Single edits to a nanobody against D-alanyl-D-alanine dipeptidase

The surface of D-alanyl-D-alanine dipeptidase covered by this nanobody consisted mostly of loops, with a mixture of aromatic, aliphatic and charged side chains. All structures and outcomes were obtained by computation, and none by experiment.

Target sequence: MNINYLMYSRGVCILITFLMMGNIHIGAHTFPKDSLPRVKSVKDIHTKFVNIEQLSSDFVLDMKYATTDNFLKQKVYDCPKCYLRKATAKALLEAQKDFIRRGYAIKIFDCYRPLSIQKKMWKILPGTHYVANPAKGSKHNRGAAVDITLVELKTGKELNMGTPFDFFGEKAHHSYTKLPKEVLENRKLLKEVMNKYNFKSIFSEWWHYEYRPEMTSPVEDISWECP

Starting nanobody: QLQLVESGGGLVQPGGSLRLSCEASGFSISNEIIYWYRQAPGKQRELVAFIGPEGATSYADSVKGRFTISRDNAKNTVYLQMNSLRPEDTAIYYCAKDQYDGYYLRIYWGKGTPVTVSS

This is the structural model for those sequences.
């Protein structure tokens, strides 16, 4: 059931009929059916999504947009969580197991991004290619995209990918080959394993992958609770 | 050697204007996001504005409408035009960029240029 985009985003009760005021209770008439159901929101997220940490503790989380360590220099998430659609999360776990057998682990920079967060980012830096226009939505708003790199298990160090995450230039493109051989091999390793588990890369970002069965899912605006 | 050198600071009366410059050397700003920060006495350094390589800009709420950031790639320079200055704009102003050293992303800071707004 993929609906709720509008219900989630508001507390707006469109239909109204009339009546309702916060917690004024009352008789039958009514009090608002608005709910402010954080509980309902939490339930909605768990019907479609799973927190990747509940599937495995082996993922390395570096959720850049829950910190100021990003190109916007602002925290846009209240807490560092990686939620994904259930089948996407399961596929990512299988990719992680394969990387572990090769001596690596996935480090995750971003996952599902609620549409309201996309709007927050757009307000900070509108009208550019750095932030997808929320009118169309970002691939991350669909719950089937991840931004990732690899770390070596023995050292904990990130593999050299030639640019940092969120580098906005041609050197981050998969087609850019004027990079050290080690970098090209590292990007190839990431891409081959992710493709094996049915993730699609995008041309312009070596870190971005979308799970093919779910990549056209609706844009969502379901939030998660923070402790 | 990589450098960011700020200039154009000084003493100005409230309501006045200053134009700060950040000249880069040792690298090209063409593909860089350049940030302006400021640090008032006794306070933490705070973001003021930034400009992306394609010219998109962002401003802190406290300076929107009064400050304008711009870039001139041919001169390898970023500017901060500060209008309608207020005493609370008194600070040392720094330009900055993210610098990747192959493993970590660090902020590289200029040396700063002081701005004092007082009557």
């Amino acid at each position: 059931m993929n609906i709720n985009y509008l219900m989630y985003s508001r507390g707006v009760c469109i239909l109204i009929t009339f009546l309702m005021m916060g917690n004024i209770h009352i008789g039958a008439h009514t009090f608002p059916k608005d709910s402010l159901p954080r509980v309902k929101s939490v339930k909605d997220i768990h019907t479609k999504f799973v927190n990747i940490e509940q599937l495995s503790s082996d993922f390395v989380l570096d959720m850049k947009y829950a910190t100021t360590d990003n190109f916007l220099k602002q925290k846009v998430y209240d807490c560092p969580k990686c939620y994904l659609r259930k089948a996407t999360a399961k596929a990512l776990l299988e990719a992680q197991k394969d990387f572990i057998r090769r001596g690596y682990a996935i480090k995750i920079f971003d996952c599902y991004r609620p549409l309201s967060i996309q709007k927050k980012m757009w307000k900070i830096l509108p009208g550019t290619h750095y932030v997808a226009n929320p009118a169309k939505g970002s691939k991350h708003n669909r719950g089937a995209a991840v931004d990732i790199t690899l770390v070596e298990l023995k050292t904990g160090k990130e593999l050299n990918m030639g640019t940092p995450f969120d580098f906005f230039g041609e050197k981050a493109h998969h087609s850019y080959t004027k990079l050290p051989k080690e970098v090209l091999e590292n990007r190839k390793l990431l891409k081959e394993v992710m493709n094996k588990y049915n993730f699609k890369s995008i041309f312009s970002e070596w870190w971005h992958y979308e799970y093919r069965p779910e990549m056209t899912s609706p844009v969502e605006d379901i939030s998660w609770e923070c402790p | 050697q990589l450098q960011l050198v700020e200039s154009g600071g000084g003493l100005v009366q409230p309501g006045g204007s200053l134009r700060l410059s950040c000249e880069a050397s040792g690298f090209s700003i063409s593909n860089e996001i350049i940030y302006w920060y400021r640090q008032a006495p006794g306070k933490q350094r705070e973001l003021v504005a930034f400009i992306g390589p394609e010219g998109a800009t962002s401003y802190a709420d406290s300076v929107k409408g009064r400050f304008t950031i711009s870039r001139d790639n041919a001169k390898n320079t970023v500017y901060l035009q500060m209008n309608s200055l207020r005493p609370e704009d008194t600070a040392i102003y720094y330009c900055a960029k993210d610098q990747y050293d192959g493993y970590y992303l660090r902020i590289y800071w200029g040396k700063g240029t002081p701005v004092t707004v007082s009557s």

Numbering is sequential along each chain and follows no antibody scheme. Residues belong to the nanobody unless marked as the target's.

In the starting model, I33 and Y35 of CDR1 met target F71, while CDR2 lay against target L72 and the stretch from target I124 to Y130. In CDR3, D98 formed a salt bridge with target K73, and Y100 and L105 rested on target P164. Each round compared one edit with the parent sequence, meaning the best design up to that point.

1. Y103P, in CDR3, was expected to leave the complex about as stable as before. The tyrosine had rested against target K157, whereas proline met target E158. The pose shifted, separating Y100 from target T163 and L105 from target P164. These losses carried no evident cost, but with no gain the parent sequence was retained.

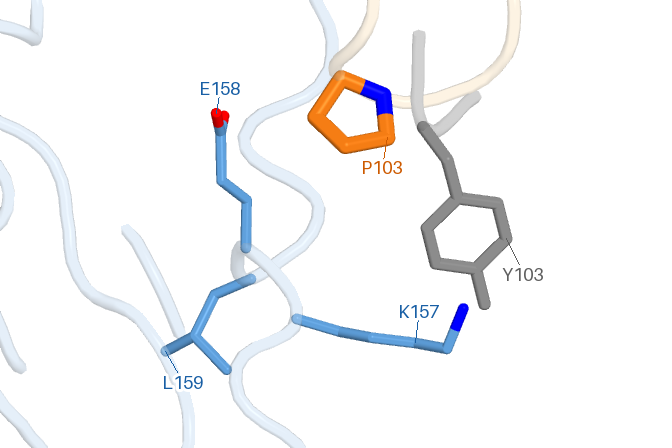
Y103P beside target K157, E158 and L159, with the old side chain in gray, the new one in orange and target residues in blue. The close-ups each come from a single predicted structure, whose polar contacts are dashed; the discussion ignores those that don't recur across predictions.

2. Benchmarked against the parent sequence, the G52Q variant ranked far lower for predicted binding. This CDR2 glycine had only grazed target Y130, and with glutamine the nanobody could not be placed reliably. A polar amide may have been a poor match for the aromatic surroundings, although no dependable contacts were available to confirm this. The edit was dropped.

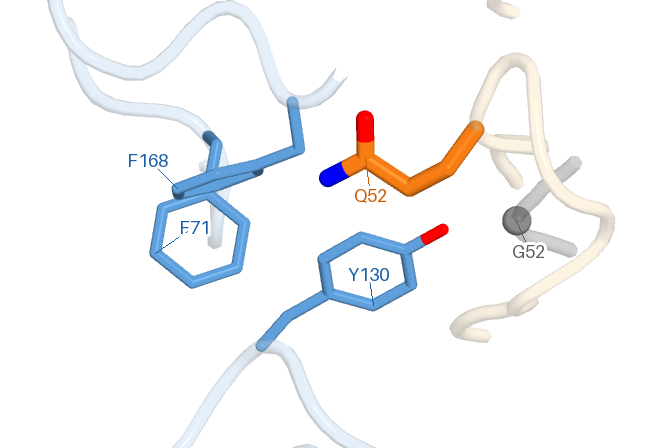
G52Q with target F71, Y130 and F168.

3. The predicted binding outlook for Y100L, in CDR3, was negative. Tyrosine had lain against target T163 and P164, while the leucine variant gave no trustworthy pose. Aromatic rings often stack well on proline, and a branched aliphatic group may have been an inadequate substitute. Y100 was kept.

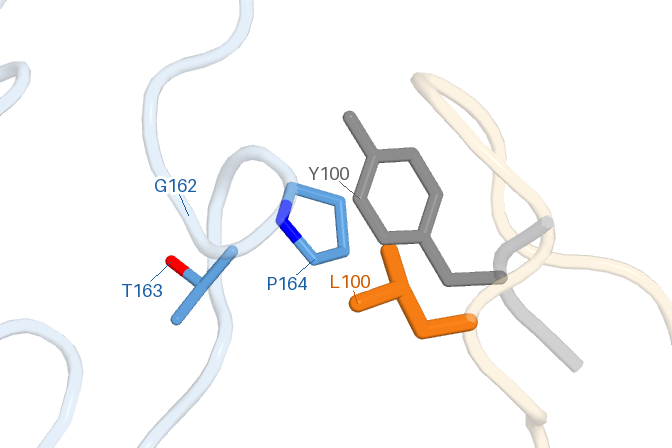
Y100L with target G162, T163 and P164.

4. The nanobody bearing L105K was predicted to hold the target better than the parent sequence did. Like leucine, the CDR3 lysine touched target P164, but it also formed a salt bridge with target D69. The pose moved, and Y100 exchanged target T163 for target F167. The new charge pair probably outweighed any repulsion from the nearby target K73. L105K was carried forward.

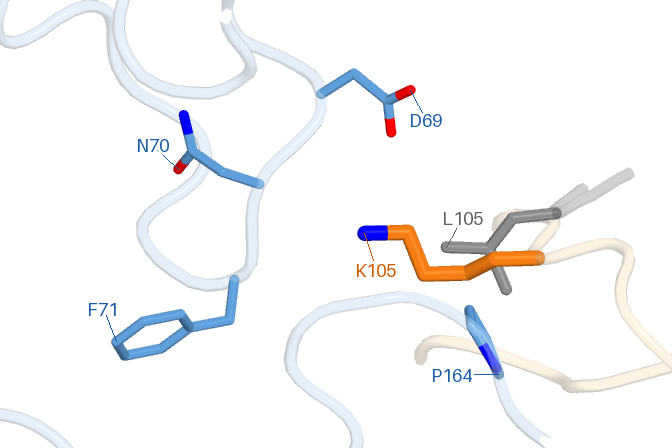
L105K with target D69, N70, F71 and P164.

5. Binding was modelled for Y35K, which hurt it greatly. The CDR1 tyrosine had hydrogen-bonded to the backbone of target F71 and leaned on target K73. No reliable pose emerged for the variant. Lysine presumably gave up the ring's packing while bringing a like charge toward target K73. The edit was rejected.

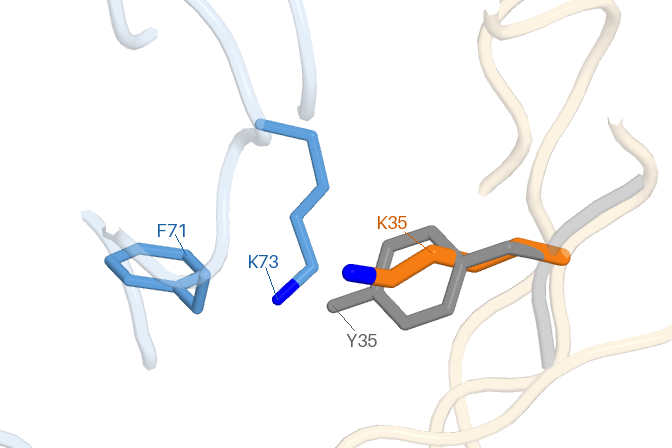
Y35K with target F71 and K73, the variant superimposed on the earlier design's pose.

6. E54D, in CDR2, was expected to strengthen the complex substantially. Glutamate had touched and hydrogen-bonded to target H129. In a shifted pose, aspartate hydrogen-bonded to target T128 and the backbone of target H129, and fitted against both residues as well as target Y130. Since the charge was unchanged, the shorter side chain probably allowed a closer fit to this loop. The parent sequence became L105K+E54D.

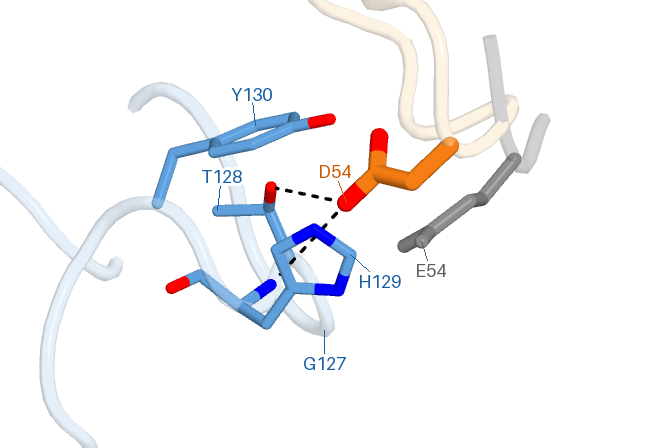
E54D with target G127, T128, H129 and Y130.

7. Set against the new parent sequence, D54L ranked far lower for computed binding. Leucine still touched target H129, and a backbone hydrogen bond linked it to target Y130, but the aspartate's bonds to target T128 and H129 were gone. The two side chains are similar in shape, which suggested that the position needed polar atoms. D54 stayed.

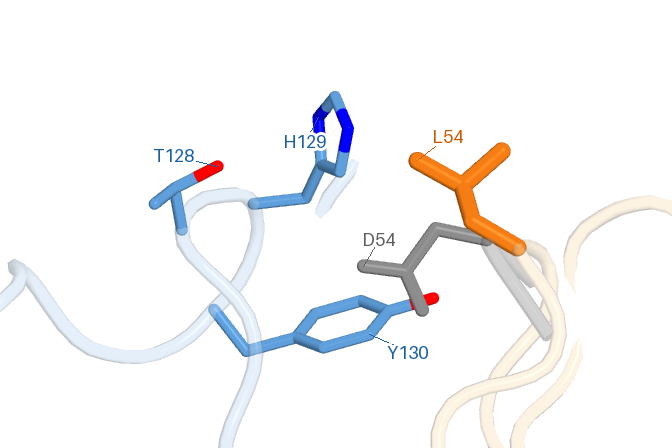
D54L with target T128, H129 and Y130.

8. For G102E, in CDR3, the predicted binding outlook was strongly negative. Glycine had brushed target L159, N160 and M161. Glutamate found no lasting partner, and D54 lost its bond to the backbone of target H129. The loop may have relied on glycine's small size or backbone freedom, though the contacts did not settle this. The edit was discarded.

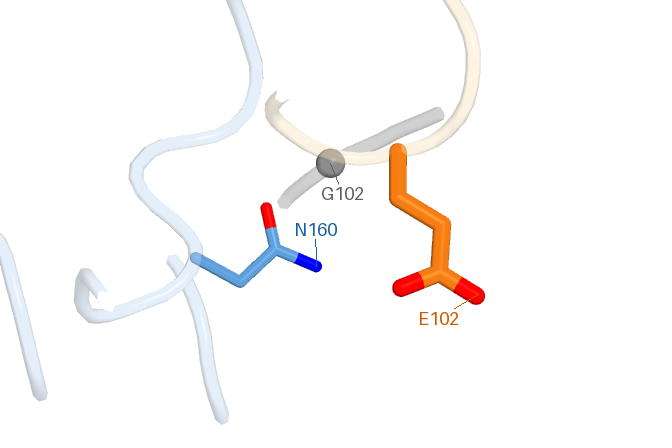
G102E with target N160.

9. With I107L, the nanobody was predicted to bind far less well than the parent sequence. Both isomers made only glancing contact with target K73. Elsewhere in CDR3, Y103 gained contact with target K157, but K105 lost its salt bridge with target D69. The effect therefore appeared indirect, with isoleucine perhaps supporting the loop shape that positioned K105. I107 was retained.

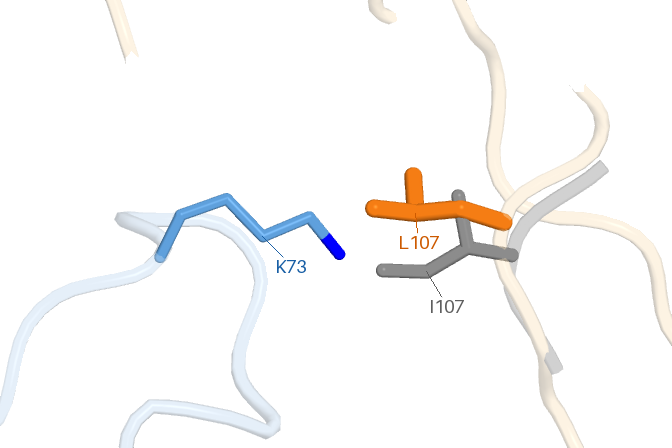
I107L with target K73.

10. Binding was computed for K105I, which impaired it severely. Isoleucine settled against target P164 but could not replace the lysine's salt bridge with target D69. Together with the earlier comparison against leucine, this suggested that hydrophobic contact here was worth less than the charge pair. Lysine remained.

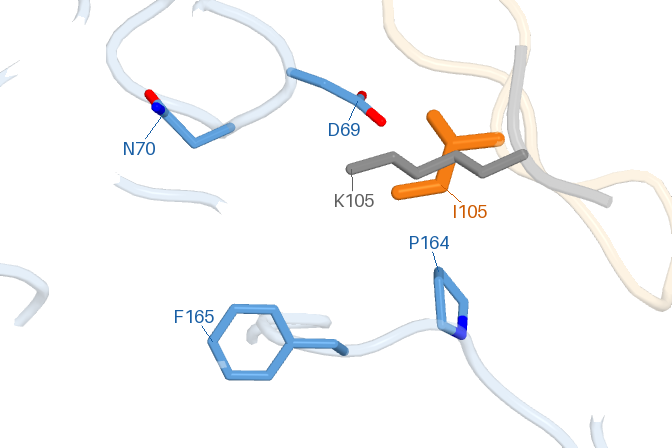
K105I with target D69, N70, P164 and F165.

11. G52M was expected to strengthen the complex. Glycine had made no persistent contact in the parent sequence, whereas methionine reached from CDR2 to target F71, L125, Y130 and F168. D54 traded its hydrogen bonds to target T128 and H129 for one to target Y130, from which P53 drew back. A flexible, nonpolar side chain apparently suited this hydrophobic cluster in a way that the similarly sized but polar glutamine had not. The parent sequence became L105K+E54D+G52M.

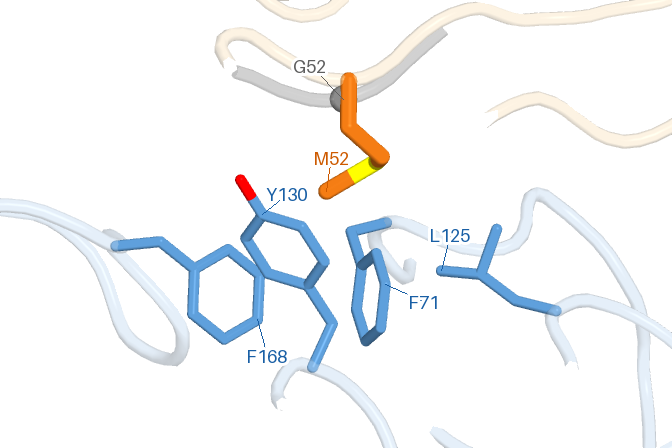
G52M with target F71, L125, Y130 and F168.

12. Compared with that parent sequence, F50Y ranked far lower for predicted binding. The CDR2 phenylalanine had contacted target L72, I124 and L125, of which tyrosine kept only L72. Y35 also stopped packing against target F71. The added hydroxyl was probably hard to accommodate among these aliphatic side chains. The edit was not adopted.

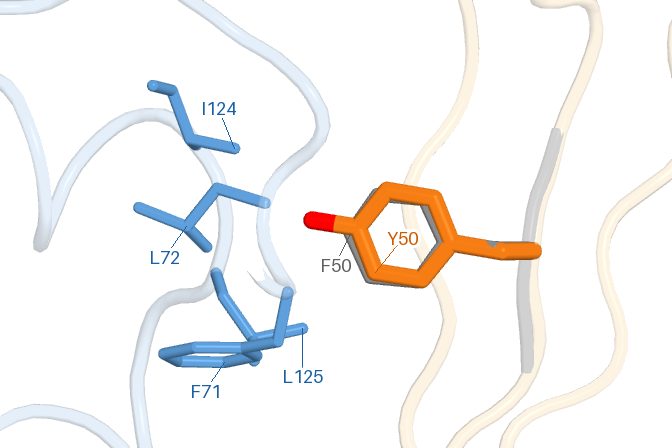
F50Y with target F71, L72, I124 and L125, the earlier nanobody superimposed on the new pose.

13. The predicted binding outlook for P53V, in CDR2, was roughly neutral. Proline and valine each only skimmed target Y130, consistent with a position that contributed little directly. The parent sequence was left unchanged.

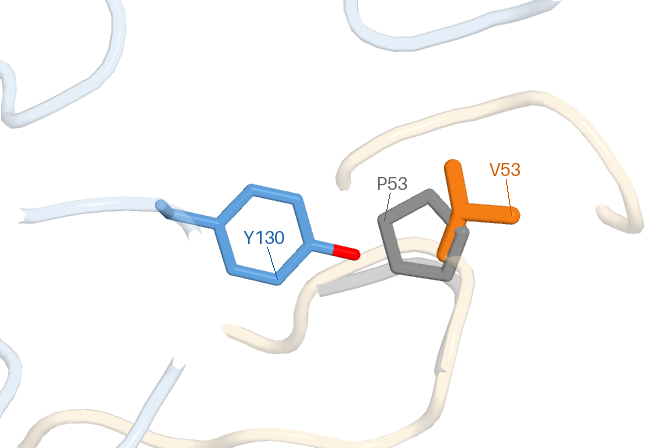
P53V with target Y130.

14. The nanobody carrying Y100S was predicted to hold the target less well than the parent sequence did. Tyrosine had covered target G162, T163 and P164, while serine scarcely reached target P164 and F167. The salt bridge from K105 to target D69 was also lost. As with leucine at this position, the absence of a broad aromatic ring was a plausible cause. The edit was set aside.

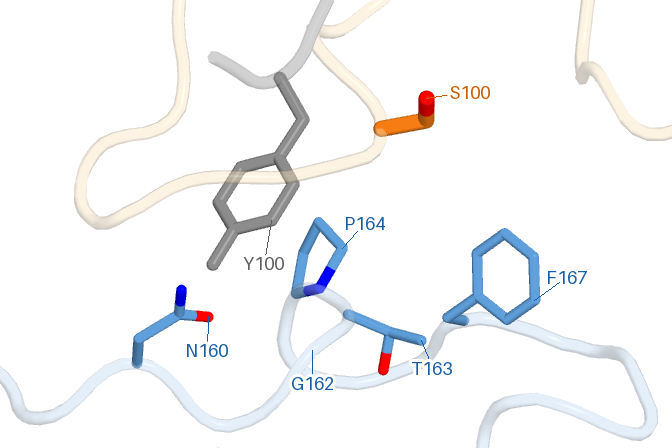
Y100S with target N160, G162, T163, P164 and F167.

The best design overall was G52M+E54D+L105K. It ranked far above the starting nanobody for predicted binding, and its interface was modelled with confidence.

Final nanobody: QLQLVESGGGLVQPGGSLRLSCEASGFSISNEIIYWYRQAPGKQRELVAFIMPDGATSYADSVKGRFTISRDNAKNTVYLQMNSLRPEDTAIYYCAKDQYDGYYKRIYWGKGTPVTVSS

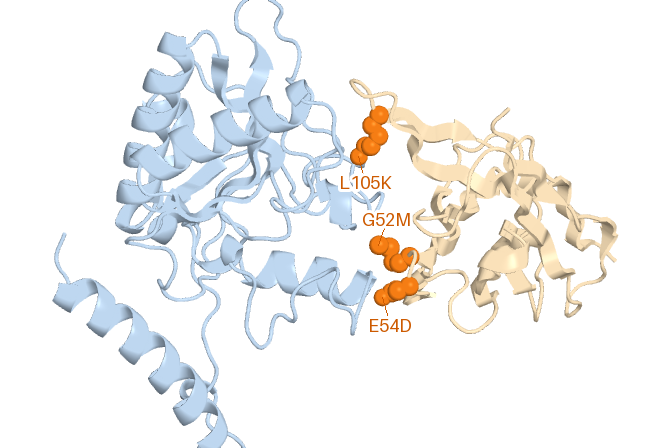
The whole final complex, with the target in pale blue, the nanobody in pale orange and the side chains that differ from the start as orange spheres.

For this target, the predictions favored nonpolar side chains against the patch formed by target F71, L72, I124, L125, Y130 and F168, specifically phenylalanine at position 50 and methionine at 52. Around that patch they favored a short hydrogen-bonding aspartate at 54, a lysine at 105 facing target D69, and tyrosines at 35 and 100 against target F71 and P164, respectively. I33, A56, S58 and the salt bridge from D98 to target K73 completed the modelled interface but were never varied, while positions 53 and 103 each tolerated the one substitution tried. The predictions disfavored added polarity at 50 or 52, aliphatic residues at 54 or 105, and loss of the ring at 35 or 100. They also favored keeping G102 and I107, where the edits tried were costly even though both residues made little contact with the target.